Researcher: What surface does the binder cover, and what are the starting sequences?

Modeller: It covers a methionine-rich patch of strands, edged by acidic residues and a loop, on a copper(I)-binding protein from Sulfuricellaceae. All structures and binding effects here are computed, not measured.

The target: MLCTLLFSGSNALAKSDNLTVSKAWVRATVPGQEVSGAFMDLTSKTNARLIKAESPVAEIVEIHSMSMQNGVMNMREIKELDLPAGKTIQLAPGGFHIMLINLSKQLKAGDSIPIKLTIKEAGNTDSVISIDAKVK

The starting nanobody: QVQLQESGGGLVQAGGSLRLSCAASGIDISIALMAWYRQTPGKQRERIAIISFSGVAKYVDSVKGRFTISRDDAKNTMYLQMNSLIPEDTAVYYCNLQGVLISGNGLFWGRGTQVTVSS

Folding the sequences together gives this model.
Amino acid sequence: MLCTLLFSGSNALAKSDNLTVSKAWVRATVPGQEVSGAFMDLTSKTNARLIKAESPVAEIVEIHSMSMQNGVMNMREIKELDLPAGKTIQLAPGGFHIMLINLSKQLKAGDSIPIKLTIKEAGNTDSVISIDAKVK
Amino acid sequence: QVQLQESGGGLVQAGGSLRLSCAASGIDISIALMAWYRQTPGKQRERIAIISFSGVAKYVDSVKGRFTISRDDAKNTMYLQMNSLIPEDTAVYYCNLQGVLISGNGLFWGRGTQVTVSS
């Protein structure tokens, strides 16, 4: 029986049979700020879709696509994000990301933020993956 | 630089209506969370309505059913339709903008517009 006690560093890692979540982090906020973003890498073994994200620190959570065009950011909510089999999809500033809206508290560097992701996989099954994202 | 300018305040009798506007410059509001706050003398500023990037609105109980927040991203303007006004709605109303991807100061305020509801 091997008991490996590892403390997560600045990058959270969560797995299911088909999904790996790595490099999860959340942007710190200034006092009075009520919105932030969550970022991570998602890799699915099978074709899947990210269809929902939740966190107890935010009343509203939205999945966004984002692009920069001629120095102007264009952002919109999307209802789902494709996760093609075997490809790492980056949720990063300036691209796809998760918005945490109406925060219940200031997010301070070093805090750990729980995030639940709902994934729809082939065969119409949903799975829920819980991660802890470090505030940076 | 980001600037927010409120307009549409004034004096109105109880039961009346006002429409507040908040025009933004220096930022495209499509990338921002927008809210209305109000403040009466001696009290802390209170958020009364918030509207998400996708247009989902939330209200405090004291204004639910009477106030409507909306946004027109093409005009870079947020609105507050205020119906069935009561004297307790008398306050300075502030536009608030929060940008997730703006490093440093991601929190911006307008200068406020006075709303006075007479009995």
């Amino acid at each position: 029986m091997l008991c490996t006690l590892l403390f997560s560093g600045s990058n959270a890692l969560a797995k299911s049979d088909n999904l790996t979540v790595s490099k999860a982090w959340v942007r710190a906020t200034v006092p009075g700020q009520e919105v932030s973003g969550a970022f991570m890498d998602l890799t699915s073994k099978t074709n899947a879709r990210l269809i929902k994200a939740e966190s107890p620190v935010a009343e509203i959570v939205e999945i966004h696509s984002m692009s920069m065009q001629n120095g102007v950011m264009n952002m919109r909510e999307i209802k789902e994000l494709d996760l093609p089999a075997g490809k790492t999809i980056q949720l990063a500033p300036g691209g796809f990301h998760i918005m945490l809206i109406n925060l219940s508290k200031q997010l301070k560097a070093g805090d750990s933020i729980p995030i639940k992701l709902t994934i729809k996989e082939a065969g119409n099954t949903d799975s829920v993956i819980s991660i802890d994202a470090k505030v940076k | 630089q980001v600037q927010l300018q409120e307009s549409g305040g004034g004096l109105v009798q109880a039961g009346g209506s006002l429409r507040l506007s908040c025009a933004a410059s220096g930022i495209d509001i499509s990338i921002a969370l927008m809210a209305w706050y109000r403040q009466t003398p001696g009290k802390q500023r209170e958020r009364i309505a918030i509207i998400s990037f996708s247009g989902v609105a939330k209200y405090v109980d004291s204004v639910k059913g009477r106030f409507t927040i909306s946004r027109d991203d093409a005009k870079n303007t947020m609105y507050l339709q205020m119906n069935s006004l009561i004297p307790e709605d008398t306050a300075v109303y502030y536009c608030n903008l929060q940008g997730v991807l703006i490093s440093g100061n991601g929190l911006f305020w307008g200068r406020g517009t006075q709303v006075t509801v007479s009995s």

Numbering is sequential along each chain, not by an antibody scheme. Mutations are always in the binder, and the partners they touch are the target's.

Researcher: The first round pairs Ser54Gly in CDR2 with Leu107Ile in CDR3. Ser54 hydrogen-bonds to target Glu62 and Glu77, and Leu107 rests on Gly32. What happens?

Modeller: The pair is predicted to strengthen binding and becomes the current lead. Gly54 bonds to Glu62 through its backbone, while Ile107 reaches Gln33 as well as Gly32. Binder Ser52 also settles against target Ile60 and Ile101, so a closer fit may offset the lost Glu77 bond.

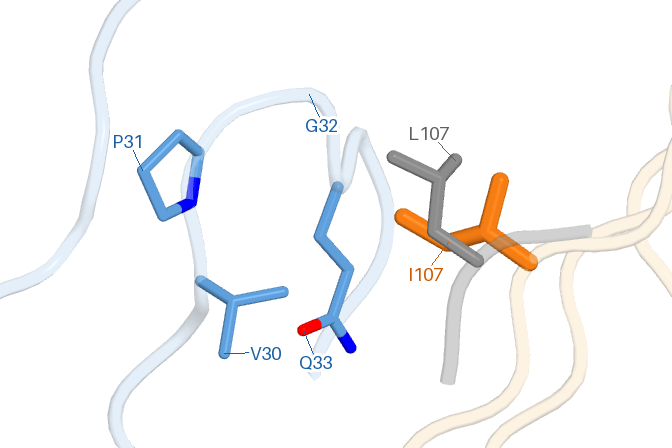
Leu107Ile beside target Val30 to Gln33, with the old side chain gray, the new one orange and target residues blue. Dashes in these pictures mark polar contacts in a single prediction; a bond that most other predictions lack is treated as absent in the text.

Researcher: What about Ser30Gly, Ser52Arg and Asn105Asp? Ser52 has that packing and a hydrogen bond to target Glu62. Ser30, in CDR1, grazes Met75, and Asn105, in CDR3, grazes Val30 and Gln33.

Modeller: They are predicted to weaken binding greatly. No reliable pose emerges, so new contacts are unknown. Arginine may be too large for the serine's space, but the three effects cannot be separated.

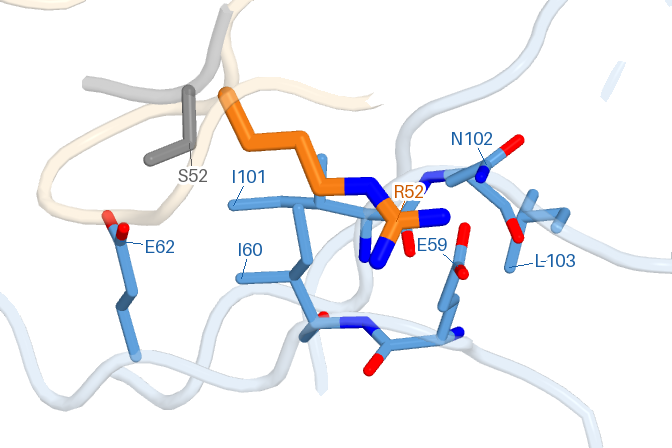
Ser52Arg laid onto the earlier pose, near target Glu59, Ile60, Glu62 and Ile101.

Researcher: And Gly99Thr with Leu101Asn? Neither CDR3 residue has a steady contact in the current lead.

Modeller: This combination is predicted to strengthen binding, and both mutations carry forward. Thr99 only brushes target Gln33, and Asn101 only brushes Arg27, which explains little. Threonine might restrain the loop, and asparagine might suit an exposed position better than leucine.

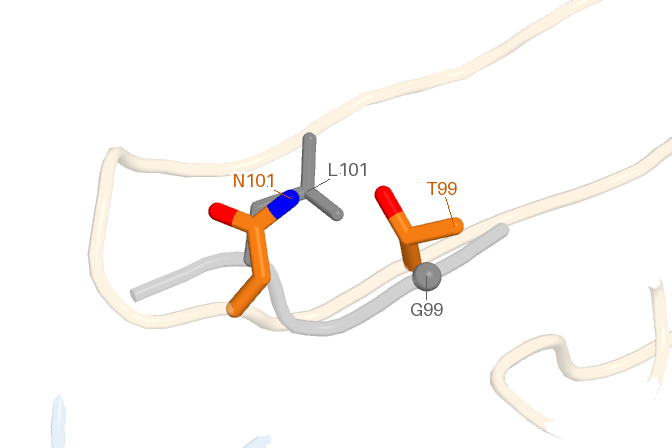
Leu101Asn and Gly99Thr, with no target residue close enough to draw.

Researcher: Next come Phe53Tyr and Val100Arg. Phe53, in CDR2, lies against target Val35, His64, Met75, Met99 and Ile101. Val100, in CDR3, touches Val35 and Ser36.

Modeller: Together they are predicted to weaken binding, so the current lead stays. Tyr53 keeps the same partners. Arg100 reaches Phe39, His97 and Met99, but brings its positive charge close to target Arg27, a plausible source of repulsion.

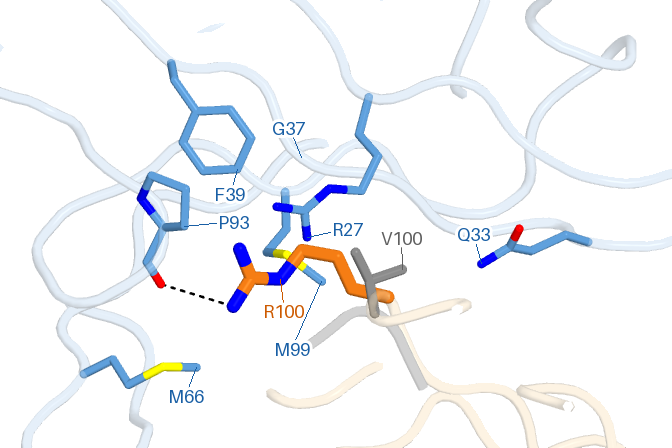
Val100Arg near target Arg27, Gly37, Phe39 and Met99.

Researcher: How do Ser52Glu and Phe53Val fare, replacing the serine bonded to target Glu62 and the ring on the methionine patch?

Modeller: Binding is predicted to weaken sharply, and no pose can be trusted. Glutamate would probably face the like-charged Glu62, while valine may fit the patch poorly. Neither is kept.

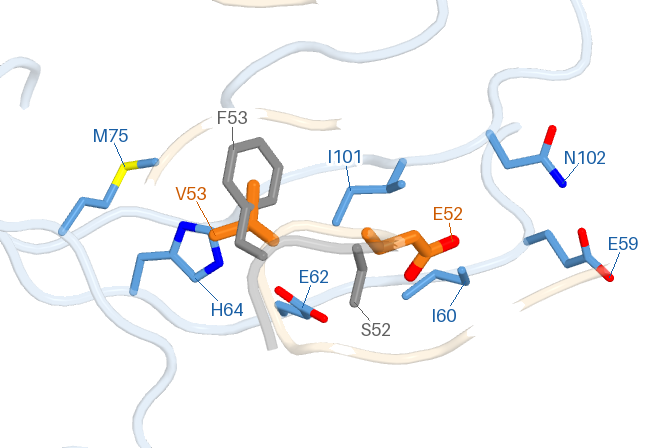
Phe53Val and Ser52Glu laid onto the earlier pose, near target Glu62, His64 and Met75.

Researcher: Then Gln98Ala and Ile102Gln, in CDR3? Gln98 hydrogen-bonds to the backbone of target Gly32 and Glu34 and leans on Gln33 and Glu34. Ile102 touches Gly94.

Modeller: These are predicted to weaken binding substantially and are dropped. Ala98 just grazes Val35, while Gln102 bonds to the backbone of Pro93. That new bond probably cannot replace the hold on the target loop, since alanine has no polar side chain.

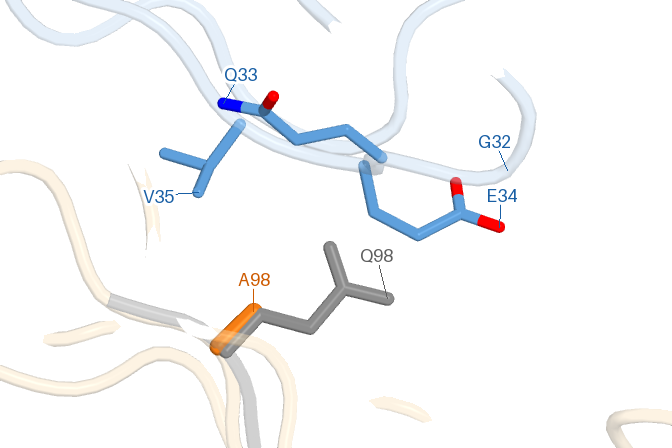
Gln98Ala beside target Gly32, Gln33, Glu34 and Val35.

Researcher: What of Asn101Ile with Ile107Val? Asn101 hardly meets target Arg27, and Ile107 sits against Gln33.

Modeller: The pair is predicted to weaken binding, leaving the current lead in place. Binder Ile101 gains Met66 and Met75, and Val107 still touches Gln33. The contacts do not account for the decline.

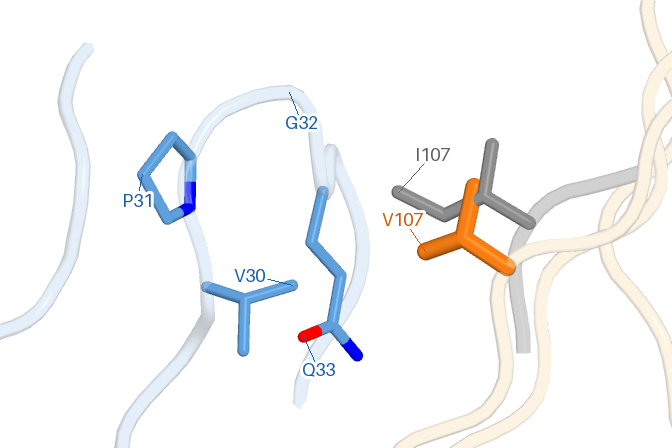
Ile107Val beside target Val30, Pro31, Gly32 and Gln33.

Researcher: Now Lys58His, Gln98Lys and Asn105Gln. Lys58, in CDR2, forms a salt bridge with target Glu59 and touches Ile60. Gln98 holds the loop backbone, and Asn105 now hydrogen-bonds to Gln33.

Modeller: This set is predicted to weaken binding severely and is discarded. The pose shifts, and binder Ile31 leaves Met75. His58 hydrogen-bonds to Glu59, Lys98 forms a salt bridge with Glu34, and Gln105 only skims the loop. The new charge pair apparently does not offset the lost interactions.

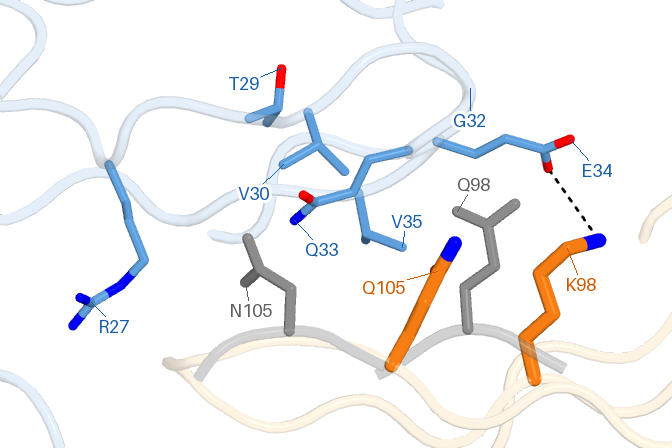
Gln98Lys and Asn105Gln near target Val30, Gly32, Gln33 and Glu34.

Researcher: What about Asp28Ser, Phe53Pro and Lys58Arg? Asp28, in CDR1, grazes target Val72, Phe53 covers the methionine patch, and Lys58 pairs with Glu59.

Modeller: The three are predicted to strengthen binding greatly and form the new current lead. Ser28 hydrogen-bonds to Asn74, Pro53 keeps His64, Met75 and Met99, and Arg58 retains the salt bridge. Binder Ser30 also gains a bond to the Met75 backbone, and the backbone of Val100 bonds to Arg27. Compact, rigid proline may let neighbouring loops seat better, though no single mutation can take the credit.

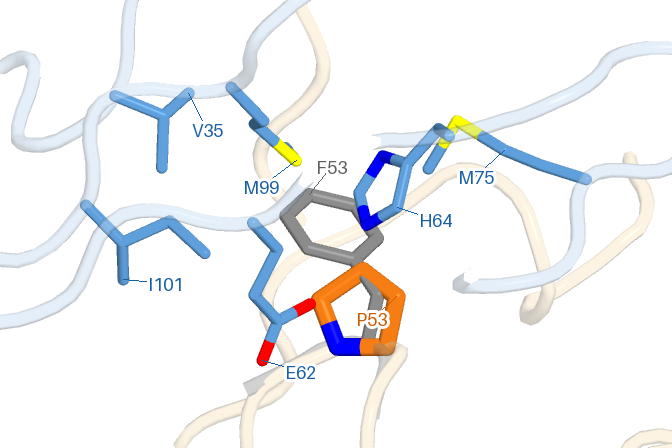
Phe53Pro near target Val35, His64, Met75, Met99 and Ile101.

Researcher: From there, how do Ile31Val and Ser52Phe do? Ile31, in CDR1, lies along target Met73, Asn74 and Met75, and Ser52 bonds to Glu62.

Modeller: They are predicted to weaken binding markedly, so neither stays. The binder shifts, with Val31 on His64 and Met75 and Phe52 on Asn102. Ser28 and Ser30 lose their hydrogen bonds. The ring cannot replace serine's bond and may push the binder out of position.

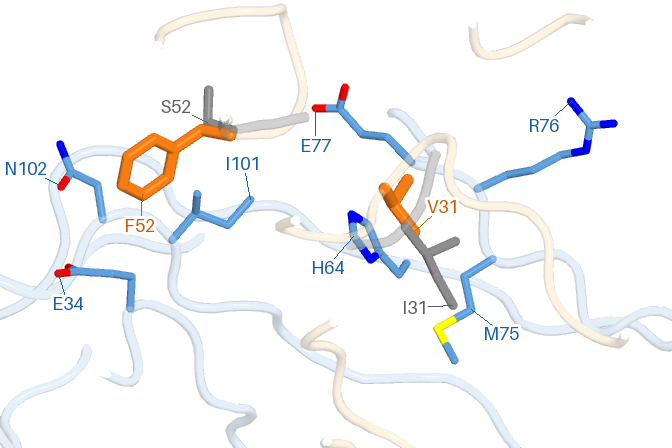
Ile31Val and Ser52Phe near target His64, Met75 and Asn102, with the old binder laid onto the new pose.

Researcher: And Leu33Phe with Pro53Ile? Leu33, in CDR1, touches target Val35 and Ile101, while Pro53 touches His64, Met75 and Met99.

Modeller: Here binding is predicted to weaken, and the current lead holds. Both positions keep their partners, and Phe33 adds Glu34. The contacts show no clear cause, but extra bulk or the loss of proline's rigidity could matter.

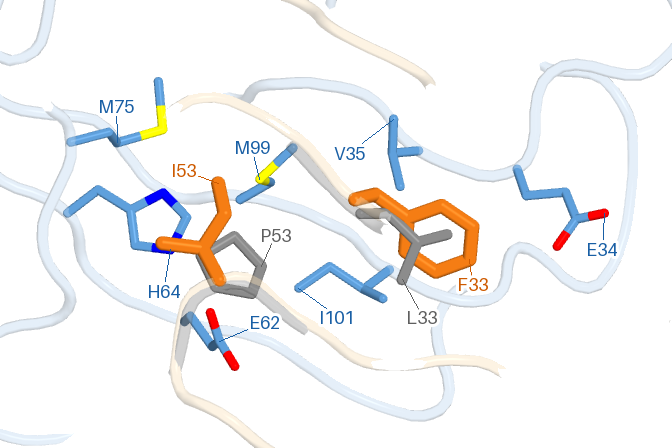
Pro53Ile and Leu33Phe near target Glu34, Val35, His64 and Met75.

Researcher: What follows from Pro53Arg and Val100Leu? Pro53 sits on the methionine patch. Val100 lies along target Val35, Ser36 and Gly37, its backbone bonded to Arg27.

Modeller: The pair is predicted to weaken binding by a wide margin and is set aside. Arg53 trades the patch for a salt bridge with Glu62. Leu100 reaches Met75 and His97 but loses the Arg27 bond, and the side-chain bonds of Ser28 and Ser30 go too. The new charge pair seems poor compensation.

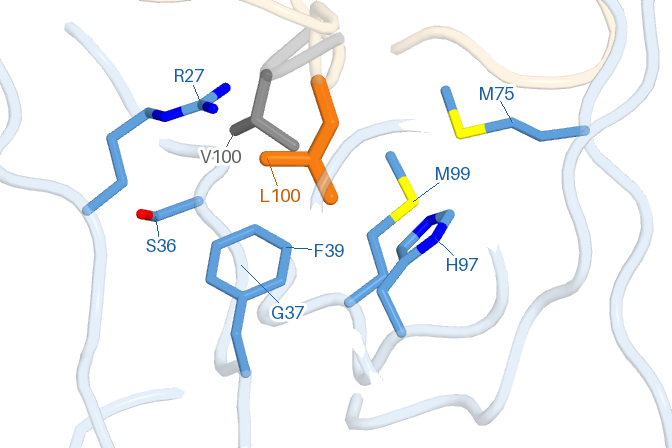
Val100Leu near target Arg27, Ser36, Gly37, Met75 and His97.

Researcher: Take Ser52Lys and Gly55Asn, in CDR2. Ser52 bonds to target Glu62, which Gly55 only brushes.

Modeller: These are predicted to weaken binding heavily, and neither is adopted. Lys52 forms a salt bridge with Glu62, Asn55 finds no steady partner, and Ser28 and Ser30 again lose their bonds. Each larger residue at binder position 52 accompanies a large decline, suggesting that size outweighs charge there, although none is changed alone.

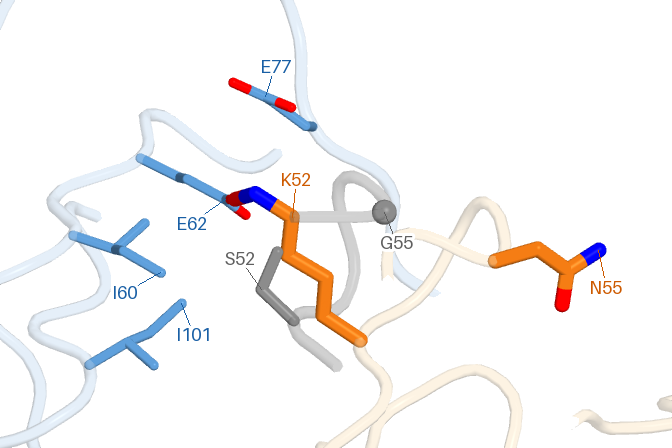
Ser52Lys and Gly55Asn near target Ile60, Glu62, Glu77 and Ile101.

Researcher: How about Ser30Gln, Gln98Lys and Asn101Ile? In the current lead, Ser30 bonds to the target's Met75 backbone, Gln98 bonds to the Glu34 backbone and touches Val35, and Asn101 touches Met66.

Modeller: Predicted binding is essentially unchanged, so the current lead remains. Gln30 keeps the bond, and Lys98 pairs with Glu34 while bonding to the Gly32 backbone. Binder Ile101 adds Met75 and His97, but Ser28 loses Asn74. Gains and losses may cancel. Lysine at binder position 98 thus appears tolerable here, where it also holds the loop backbone.

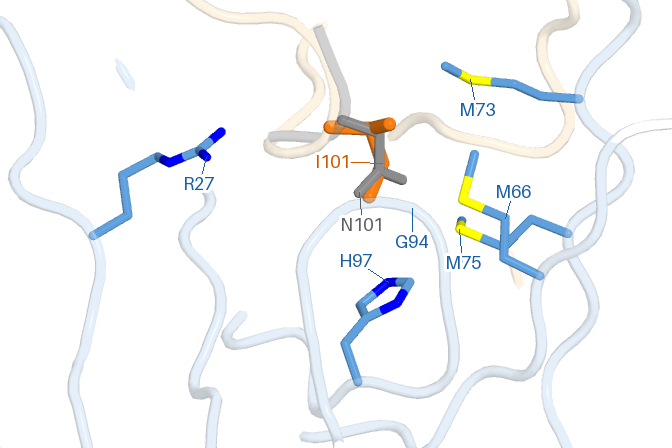
Asn101Ile near target Met66, Met73, Met75 and His97.

Researcher: And Val100Asp with Asn101Phe, replacing the valine along target Val35 to Gly37 and the asparagine on Met66?

Modeller: They are predicted to leave binding about the same and are not carried forward. Asp100 keeps the backbone bond to Arg27 and adds hydrogen bonds to His97 and the Gly37 backbone. Phe101 touches Met66 and Met73. The new bonds may only repay the cost of stripping water from aspartate.

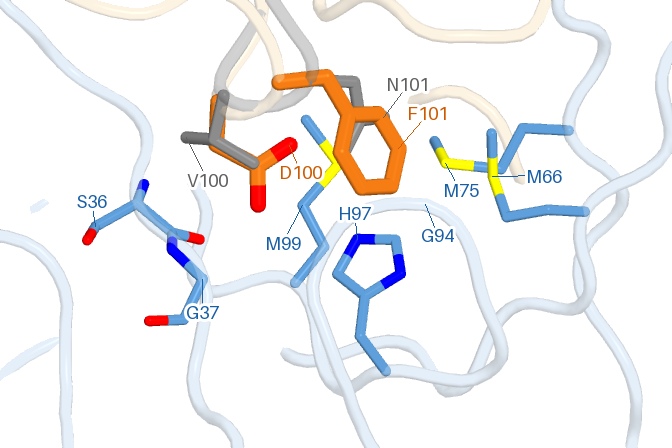
Val100Asp and Asn101Phe near target Gly37, Met66, His97 and Met99.

Researcher: What do Pro53Phe and Asn101Leu give? Pro53 meets target His64, Met75 and Met99, and Asn101 meets Met66.

Modeller: Restoring these starting residues is predicted to weaken binding, so both are dropped. Phe53 regains target Val35 and Ile101, and Leu101 adds Met75, but Ser30 loses its bond to the Met75 backbone. Broader hydrophobic contact may come at the expense of CDR1's fit.

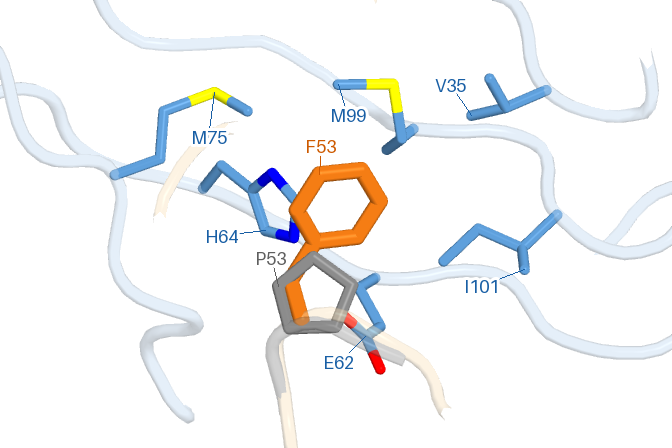
Pro53Phe near target Val35, His64, Met75, Met99 and Ile101.

Researcher: And Ser28Thr, Arg58His and Asn101Leu? Ser28 bonds to target Asn74, Arg58 pairs with Glu59, and Asn101 touches Met66.

Modeller: This trio is predicted to weaken binding and is not kept. Thr28 rests on Val72 without the Asn74 bond, His58 has a hydrogen bond to Glu59 in place of the salt bridge, and Leu101 stays on Met66. Giving up those two polar interactions is a likely cause.

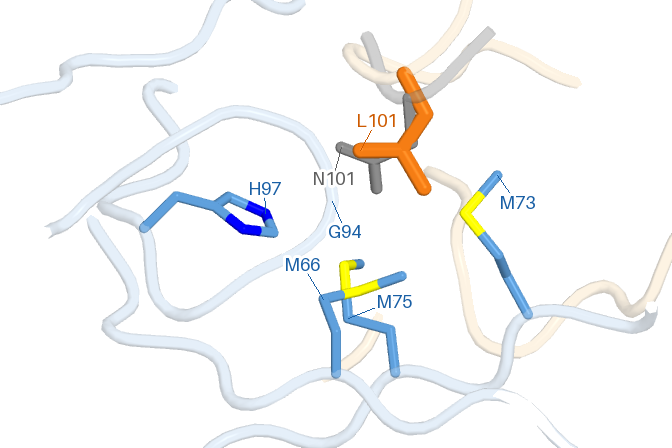
Asn101Leu near target Met66, Met73, Met75 and His97.

Researcher: Which design is best overall?

Modeller: The current lead, carrying Asp28Ser, Phe53Pro, Ser54Gly, Lys58Arg, Gly99Thr, Leu101Asn and Leu107Ile. It has a confidently modelled interface and is predicted to bind far more strongly than the start.

Its sequence: QVQLQESGGGLVQAGGSLRLSCAASGISISIALMAWYRQTPGKQRERIAIISPGGVARYVDSVKGRFTISRDDAKNTMYLQMNSLIPEDTAVYYCNLQTVNISGNGIFWGRGTQVTVSS

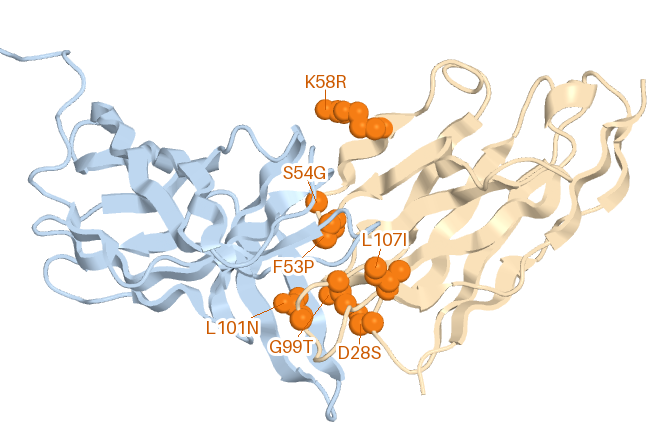
The final complex, with the target pale blue, the binder pale orange and side chains that differ from the start as orange spheres.

Researcher: What does this target want from a binder?

Modeller: The predictions favor compact nonpolar side chains over its hydrophobic surface: binder Ile31 and Pro53 around target Met75, and Leu33 on target Val35 and Ile101. Around these, they favor small hydrogen-bonding residues, with binder Ser28 reaching Asn74, Ser30 the Met75 backbone, and Ser52 and the Gly54 backbone reaching Glu62.

A positive side chain at binder position 58 suits target Glu59, and position 98 appears to need a long polar one that holds the loop backbone. Framework Tyr37 and Arg47, never varied, engage target Glu34, while binder Val100 lies along Val35 to Gly37.

The predictions argue against bulk at binder position 52, replacing Pro53, histidine at 58 and positive charge near target Arg27. Hydrophobic residues at binder position 101 bring no predicted gain. Because mutations come in groups, these preferences remain inferences.